# Substitutions in an antibody Fv modelled against small nuclear ribonucleoprotein G

The starting design was an antibody Fv whose heavy chain (HC) and light chain (LC) lay across strands and adjoining loops of small nuclear ribonucleoprotein G from Viridiplantae. All structures and outcomes were computational predictions, and none was confirmed by experiment.

Target: MSRSGQPPDLKKYMDKQLQIKLNANRLVTGTLRGFDQFMNLVIDNTVEVNGNDKNEIGMVVIRGNSVVTIEALEPVARPQQ

Starting design: VH: QVQLQESGPGLVKPSETLSLTCTVSGFSISDDQWHWVRQAPGKGLEWLGVIDGDGDTDYNTPFTSRLTISVDTSKNQFSLKLSSVTAADTAVYYCARSRPVSIDHWGQGTLVTVSS VL: EIVLTQSPDFQSVTPKEKVTITCRASQSVWFLLHWYQQKPDQSPKLLIKHARKLASGIPSRFSGSGSGTDFTLTINSLEAEDAATYYCQQNHDDPYTFGQGTKLEIK

Folding the sequences together gives this model.
């Protein structure tokens, strides 16, 4: 295990387009490009969604403690390892 | 504006414990991740470990038996203790903050020399 | 442990020239690669975060590119104050590691 205290599920989401619900009912979509042991996320091609408005915000880092849910928007292979 | 300042003895005898404190001002220590990094004279940077505001730590593997990092939120400080030091532990010691994934603020560093 | 190998170790450069420094990781670090500048007798300063994003207050002549295992720091028009040692650093996998450093001097 190369990560102390991190859920292994994030590895399966690498390079997958995700929908991420944040605190205060904020919603973003984007591609997972990395994470650290504190579940801070590097997301690329990020779109913040507010009703019908979509705001492209590029590559951002999302604090792990702001994440409520993570949902893949494309199929995620189950780990074979 | 975040500022970090290392303090502690600059000279430590072999086999004893190196003890340093980092005082954080301009920001609450409970909100981010806090690192110790060292640099032996003329050498590169070596990550020692990290602690968050909840006290969760992670240490570089060679140091797991000798290194303790702790946080005191009431004083807005975090500290390093490195036991059983040798001359190989002579270095400039930096405290630093990451927010959220990159280390964006560094203390000025303090030289600790391990010598008889 | 992920080893970061920088190239070159040392470079003497002329002001106004374009300078390129590379960092190669022994395993993929995805985008969790950061660049730091360290001037003599000073602490490191963050230049580029998560491979490609310029840190706050850093001049636009600095840029970063790459992902996975191959990364580049570019200084598009070198200034005299850019004489320093540059480090890449990864935090994708424990332990966090730094490259060995690239020292730039002004001719």
């Amino acid at each position: 295990m190369s990560r102390s205290g991190q859920p292994p599920d994030l590895k399966k989401y690498m390079d997958k387009q995700l929908q991420i619900k944040l605190n205060a009912n904020r919603l973003v979509t984007g591609t997972l490009r990395g994470f650290d042991q504190f579940m801070n996320l590097v997301i690329d091609n990020t779109v913040e969604v507010n009703g019908n408005d979509k705001n492209e915000i590029g590559m951002v880092v999302i604090r792990g403690n702001s994440v409520v849910t993570i949902e893949a928007l494309e199929p995620v292979a189950r780990p074979q390892q | 504006q975040v500022q970090l300042q290392e303090s502690g003895p600059g000279l430590v005898k072999p086999s004893e414990t190196l003890s340093l404190t980092c005082t954080v001002s301009g920001f609450s220590i409970s909100d981010d991740q806090w690192h110790w990094v060292r640099q032996a004279p003329g050498k590169g940077l070596e990550w020692l470990g990290v602690i968050d505001g909840d006290g969760d730590t992670d240490y570089n593997t060679p140091f797991t038996s000798r290194l303790t990092i702790s946080v005191d939120t009431s004083k807005n400080q975090f500290s390093l203790k490195l036991s059983s030091v040798t001359a190989a532990d002579t270095a400039v010691y930096y405290c630093a903050r990451s927010r959220p994934v990159s280390i964006d603020h560094w203390g000025q560093g303090t030289l600790v020399t391990v010598s008889s | 442990e992920i080893v970061l190998t920088q190239s070159p170790d040392f470079q003497s450069v002329t002001p106004k020239e374009k300078v390129t420094i590379t960092c190669r990781a022994s395993q993929s670090v995805w985008f969790l690669l950061h660049w730091y500048q360290q001037k003599p007798d000073q602490s490191p300063k963050l230049l580029i975060k998560h491979a490609r994003k310029l840190a706050s207050g850093i001049p636009s002549r600095f840029s970063g590119s790459g992902s996975g295992t191959d990364f580049t720091l570019t200084i598009n028009s070198l200034e005299a104050e850019d004489a320093a040692t540059y480090y890449c650093q990864q935090n994708h996998d424990d332990p966090y590691t730094f490259g060995q450093g690239t020292k730039l001097e002004i001719k």

Numbering was sequential along each chain. HC Q33, V50 and D52 surrounded target loop residue F38, while HC D58 and LC Y96 hydrogen-bonded to its neighbour Q37. HC P100 and V101 rested on target strand residues N40 and V61, and HC D32 formed a salt bridge with target R63. LC W30, F31, L32 and H50 covered an adjacent target surface that included M14, R33, F35, V42 and M59.

## LC D to E at position 94

The first mutant lengthened LC D94, a CDR-L3 residue that grazed target Q37. It ranked lower than the starting design, which remained the reference, the best design so far. No reliable pose emerged, and so marginal an original contact did not explain the loss.

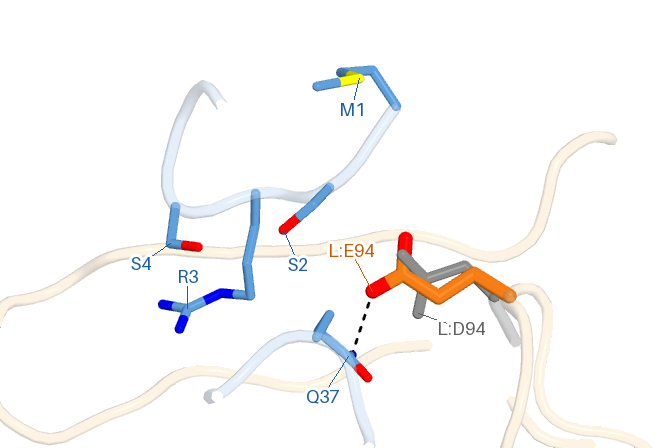
LC D to E at position 94, with the old side chain gray, the new one orange, and target residues including S4 and Q37 blue. Each close-up shows one of several predicted models, with close polar atoms joined by dashes; only those that persist from model to model count as bonds in the text.

## HC Q to W at position 33

HC Q33 in CDR-H1 lay against target F38. Tryptophan here was predicted to weaken binding and was not kept. The complex could not be modelled with confidence, possibly because the indole was too bulky for the space beside F38.

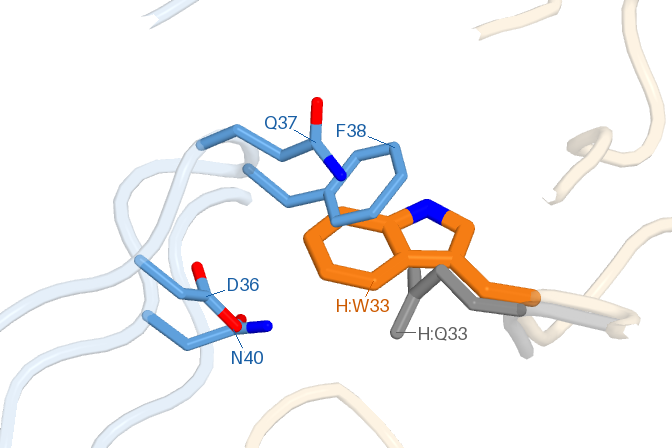
HC Q to W at position 33, overlaid on the reference pose, with target D36, Q37, F38 and N40.

## HC S to Q at position 98

HC S98 in CDR-H3 had no consistent contact with the target. The glutamine mutant ranked higher and became the reference. Q98 hydrogen-bonded to target D36, suggesting that the longer amide reached a carboxylate that serine could not. Target V42 also gained contact with HC V101 and lost it with LC L32.

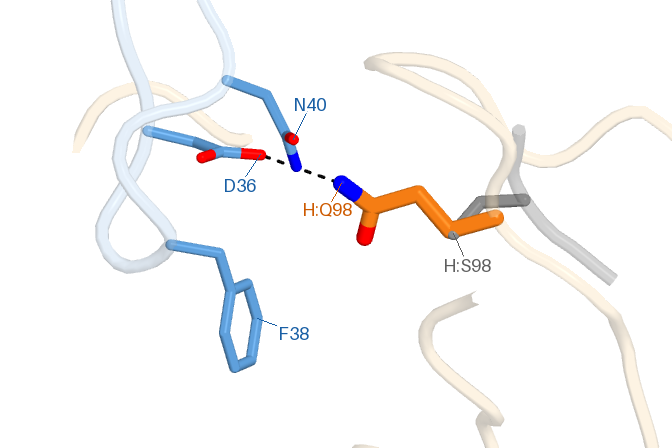
HC S to Q at position 98, with target D36, F38 and N40.

## HC D to L at position 58

HC D58 in CDR-H2 leaned on target Q37 and hydrogen-bonded to it. Leucine was predicted to strengthen binding and joined HC Q98 in the reference. L58 gave up the hydrogen bond but touched both Q37 and F38, while LC H92 gained a backbone hydrogen bond to Q37. Nonpolar cover for the target's phenyl ring probably outweighed the lost polar contact.

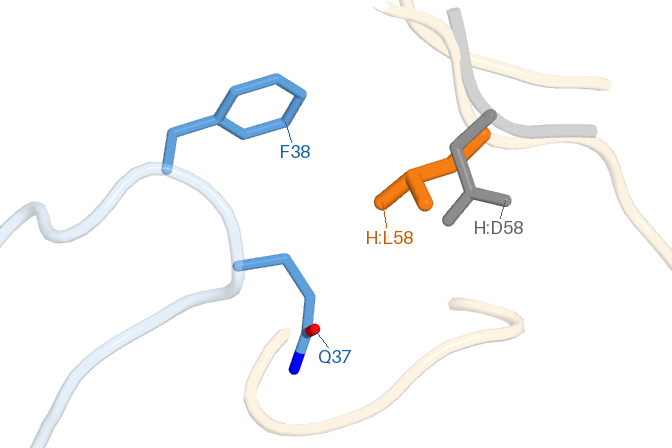
HC D to L at position 58, with target Q37 and F38.

## LC N to F at position 91

LC N91 in CDR-L3 only brushed target F35 and D36. With phenylalanine, the mutant ranked far lower and was set aside. It had no dependable pose, but a rigid, nonpolar ring may have crowded the charged D36.

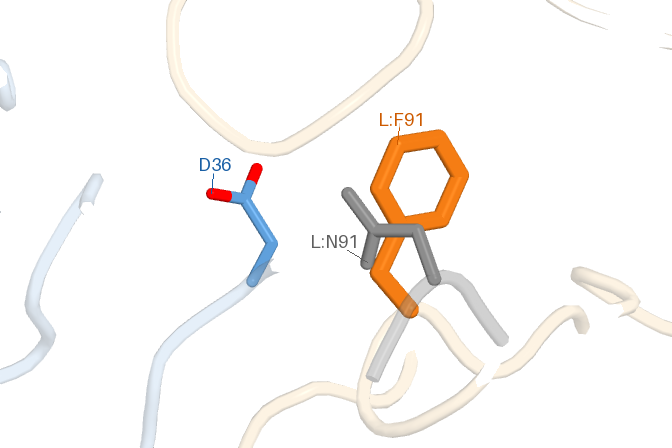
LC N to F at position 91, with target D36.

## HC V to W at position 101

HC V101 in CDR-H3 nestled against target N40, V42 and V61. Tryptophan was predicted to weaken binding greatly, so valine stayed. The mutant's placement was uncertain. Valine probably fitted closely against these strands, leaving no room for a much larger side chain.

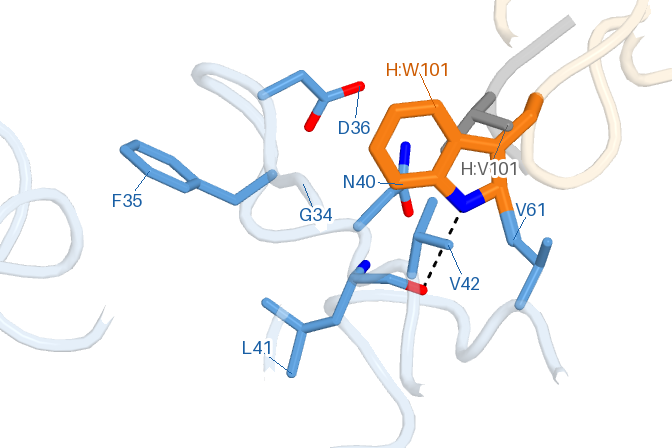
HC V to W at position 101, with target residues including N40, V42 and V61.

## LC D to N at position 93

LC D93 in CDR-L3 made glancing contact with target Q37. The asparagine mutant ranked about level with the reference and was not adopted. N93 touched Q37 just as lightly, suggesting that the charge mattered little.

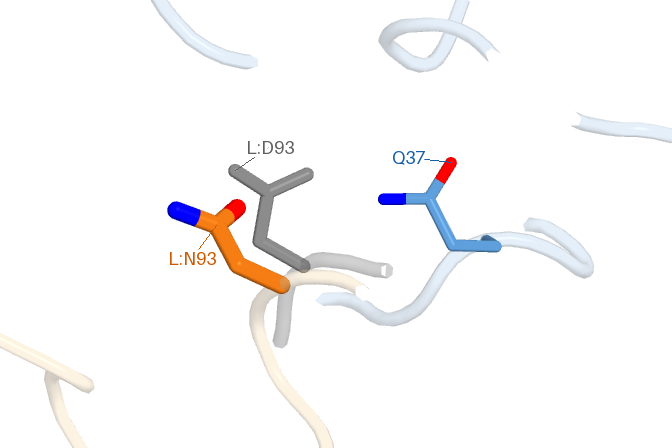
LC D to N at position 93, with target Q37.

## LC F to D at position 31

LC F31 in CDR-L1 lay against target R33 and M59, and its backbone hydrogen-bonded to that of R33. Aspartate ranked far lower and was discarded. No trustworthy pose was obtained. Despite the nearby arginine, a short carboxylate probably could not replace nonpolar packing against methionine and the arginine's aliphatic stem.

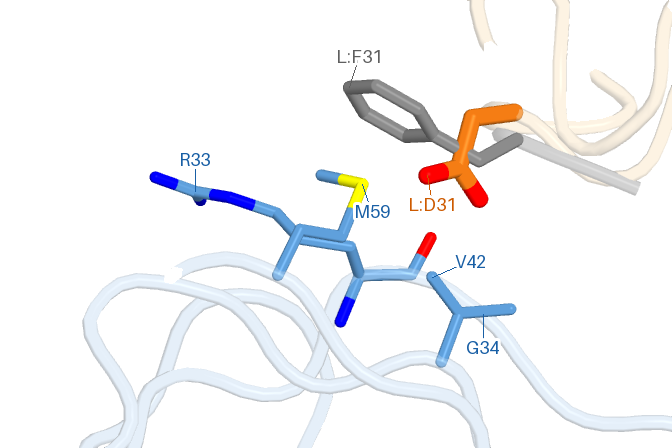
LC F to D at position 31, overlaid on the reference pose, with target R33, G34, V42 and M59.

## HC D to Y at position 54

HC D54 in CDR-H2 made no lasting target contact. Tyrosine left predicted binding essentially unchanged, and the reference stood. Y54 did not engage the target either, which probably explained the tolerance. Elsewhere, target Q37 exchanged its hydrogen bond with LC H92 for one with LC D93.

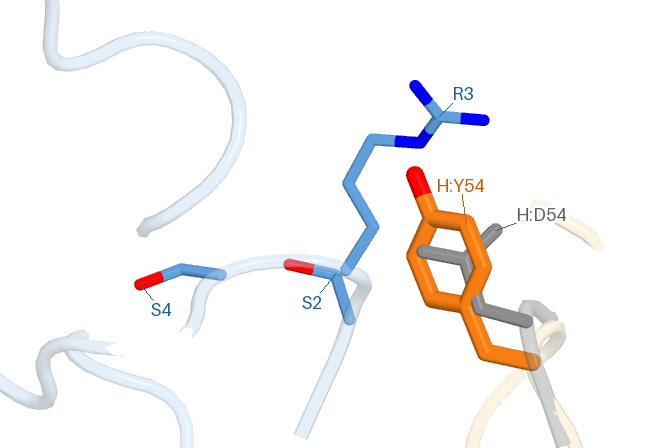
HC D to Y at position 54, with target S2, R3 and S4.

## LC F to L at position 31

Leucine replaced the LC F31 ring that rested on target R33 and M59. The mutant ranked about the same, and the reference kept phenylalanine. L31 preserved both packing contacts and the backbone hydrogen bond, implying that nonpolar bulk sufficed without aromaticity.

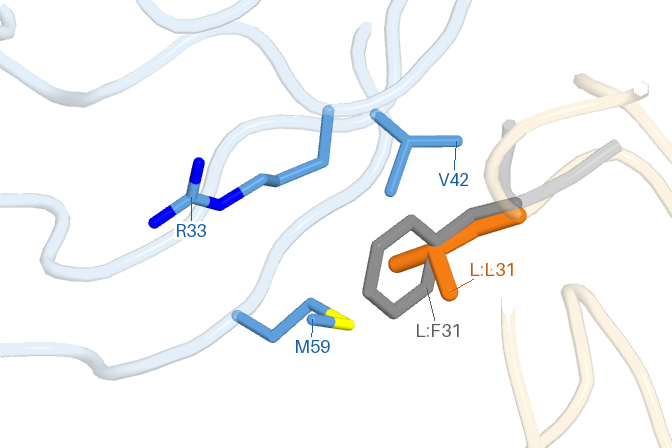
LC F to L at position 31, with target R33, V42 and M59.

## LC F to Y at position 31

This substitution added a hydroxyl to LC F31, beside target R33 and M59. Predicted binding was comparable, and the reference was retained. Y31 reproduced the packing and backbone hydrogen bond, with the hydroxyl apparently adding little.

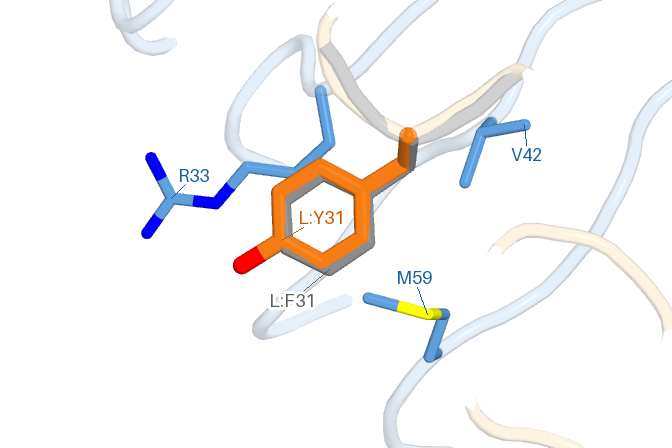
LC F to Y at position 31, with target R33, V42 and M59.

## LC W to H at position 30

LC W30 in CDR-L1 covered target M14 and D15. Histidine ranked on a par with it and was not carried forward. The smaller ring still met M14 but lost D15, so the latter contact seemed dispensable.

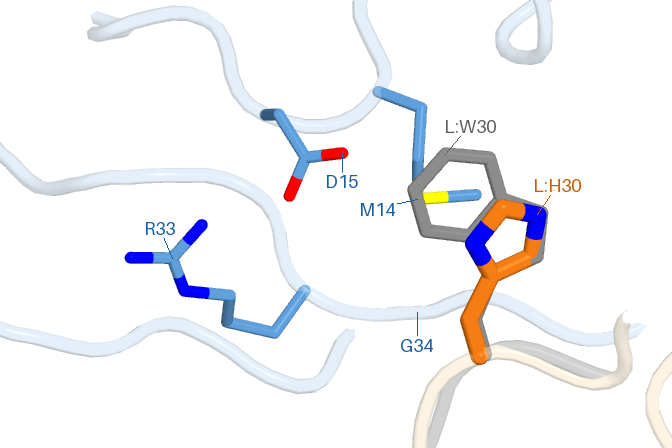
LC W to H at position 30, with target M14, D15, R33 and G34.

## HC P to S at position 100

HC P100 in CDR-H3 made a backbone hydrogen bond to target N40 and sat against V61 and R63. Serine made no appreciable difference to the ranking, leaving the reference in place. S100 kept the hydrogen bond and the V61 contact but lost R63, suggesting that the proline ring was not essential.

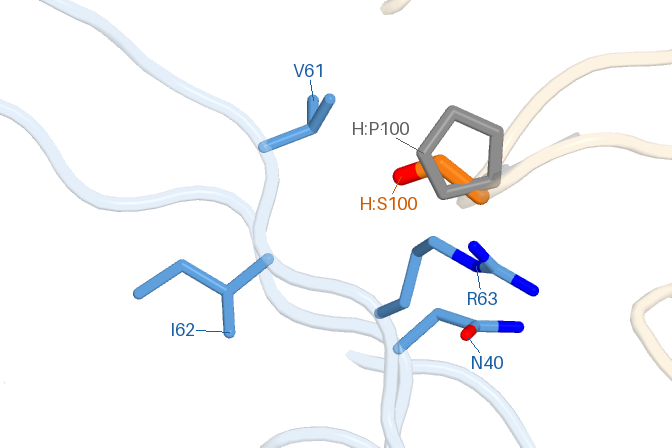
HC P to S at position 100, with target N40, V61, I62 and R63.

## LC N to M at position 91

Methionine replaced LC N91, which lay just within reach of target F35 and D36. The substitution was predicted to weaken binding and was dropped. M91 skimmed only D36, while LC W30 lost target D15 and LC D93 gained a hydrogen bond to target Q37. As with phenylalanine, a larger nonpolar group seemed ill suited beside D36, although methionine's flexibility may have limited the cost.

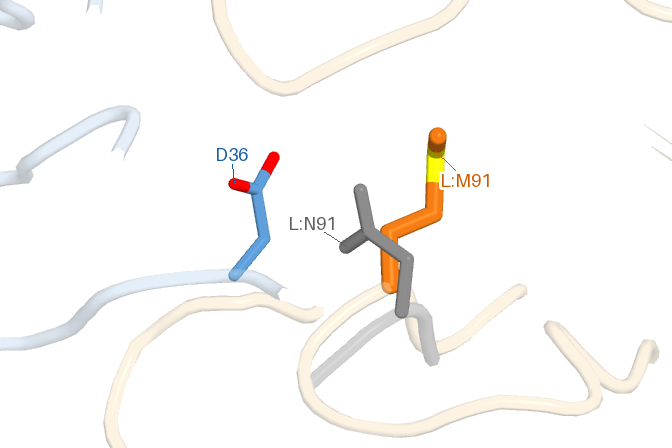
LC N to M at position 91, with target D36.

## HC P to G at position 100

Glycine removed the HC P100 ring that contacted target V61 and R63. The mutant ranked higher and became the reference. G100 retained only the backbone hydrogen bond to target N40, so its contacts did not explain the gain. Glycine may have allowed a loop conformation less accessible to both proline and serine.

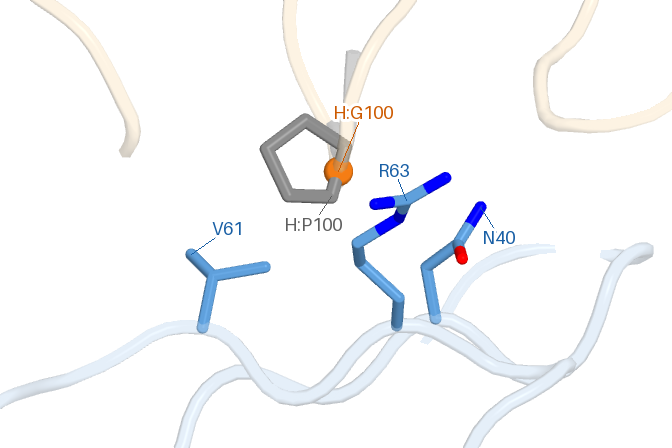
HC P to G at position 100, with target N40, V61 and R63.

## The design with HC L58, Q98 and G100

The best design overall combined three HC substitutions: S to Q at position 98, D to L at position 58 and P to G at position 100. It ranked far higher than the start, and its interface was confidently predicted.

Final design: VH: QVQLQESGPGLVKPSETLSLTCTVSGFSISDDQWHWVRQAPGKGLEWLGVIDGDGDTLYNTPFTSRLTISVDTSKNQFSLKLSSVTAADTAVYYCARQRGVSIDHWGQGTLVTVSS VL: EIVLTQSPDFQSVTPKEKVTITCRASQSVWFLLHWYQQKPDQSPKLLIKHARKLASGIPSRFSGSGSGTDFTLTINSLEAEDAATYYCQQNHDDPYTFGQGTKLEIK

Some unchanged residues also had new partners relative to the start. HC Q33 hydrogen-bonded to target N40, HC D31 made a backbone hydrogen bond to target N65, and LC H50 reached target M59. LC H92 lay against target F35 and hydrogen-bonded to its backbone.

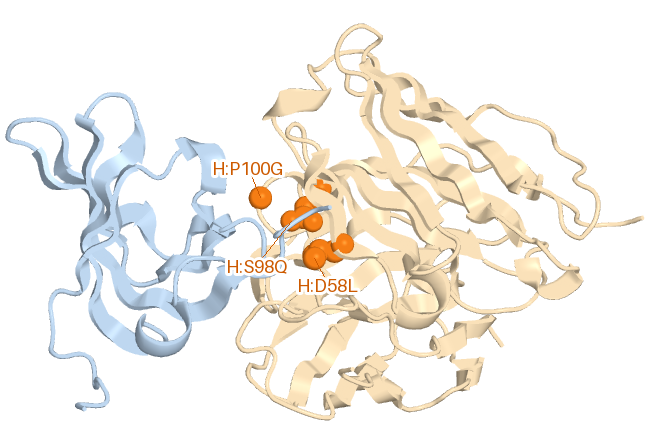
The whole final complex, with the target pale blue, the binder pale orange, and side chains differing from the start as orange spheres.

## What the predictions favored against this target

The predictions favored a compact CDR-H3 against the target strands: glutamine at HC 98 to reach D36, glycine at HC 100 with a backbone hydrogen bond to N40, and valine at HC 101 against V42 and V61. Around target F38, they favored nonpolar leucine at HC 58 alongside HC Q33, V50 and D52. LC 31 called for a sizeable hydrophobic side chain against target R33 and M59, with phenylalanine, leucine and tyrosine comparable. The salt bridge from HC D32 to target R63 was present in the starting and final designs, but its contribution was untested.

The changes to avoid were tryptophan at HC 33 or 101, larger nonpolar residues at LC 91, aspartate at LC 31 and, for unclear reasons, glutamate at LC 94. HC 54, LC 30 and LC 93 each tolerated the one substitution tried, without predicted benefit.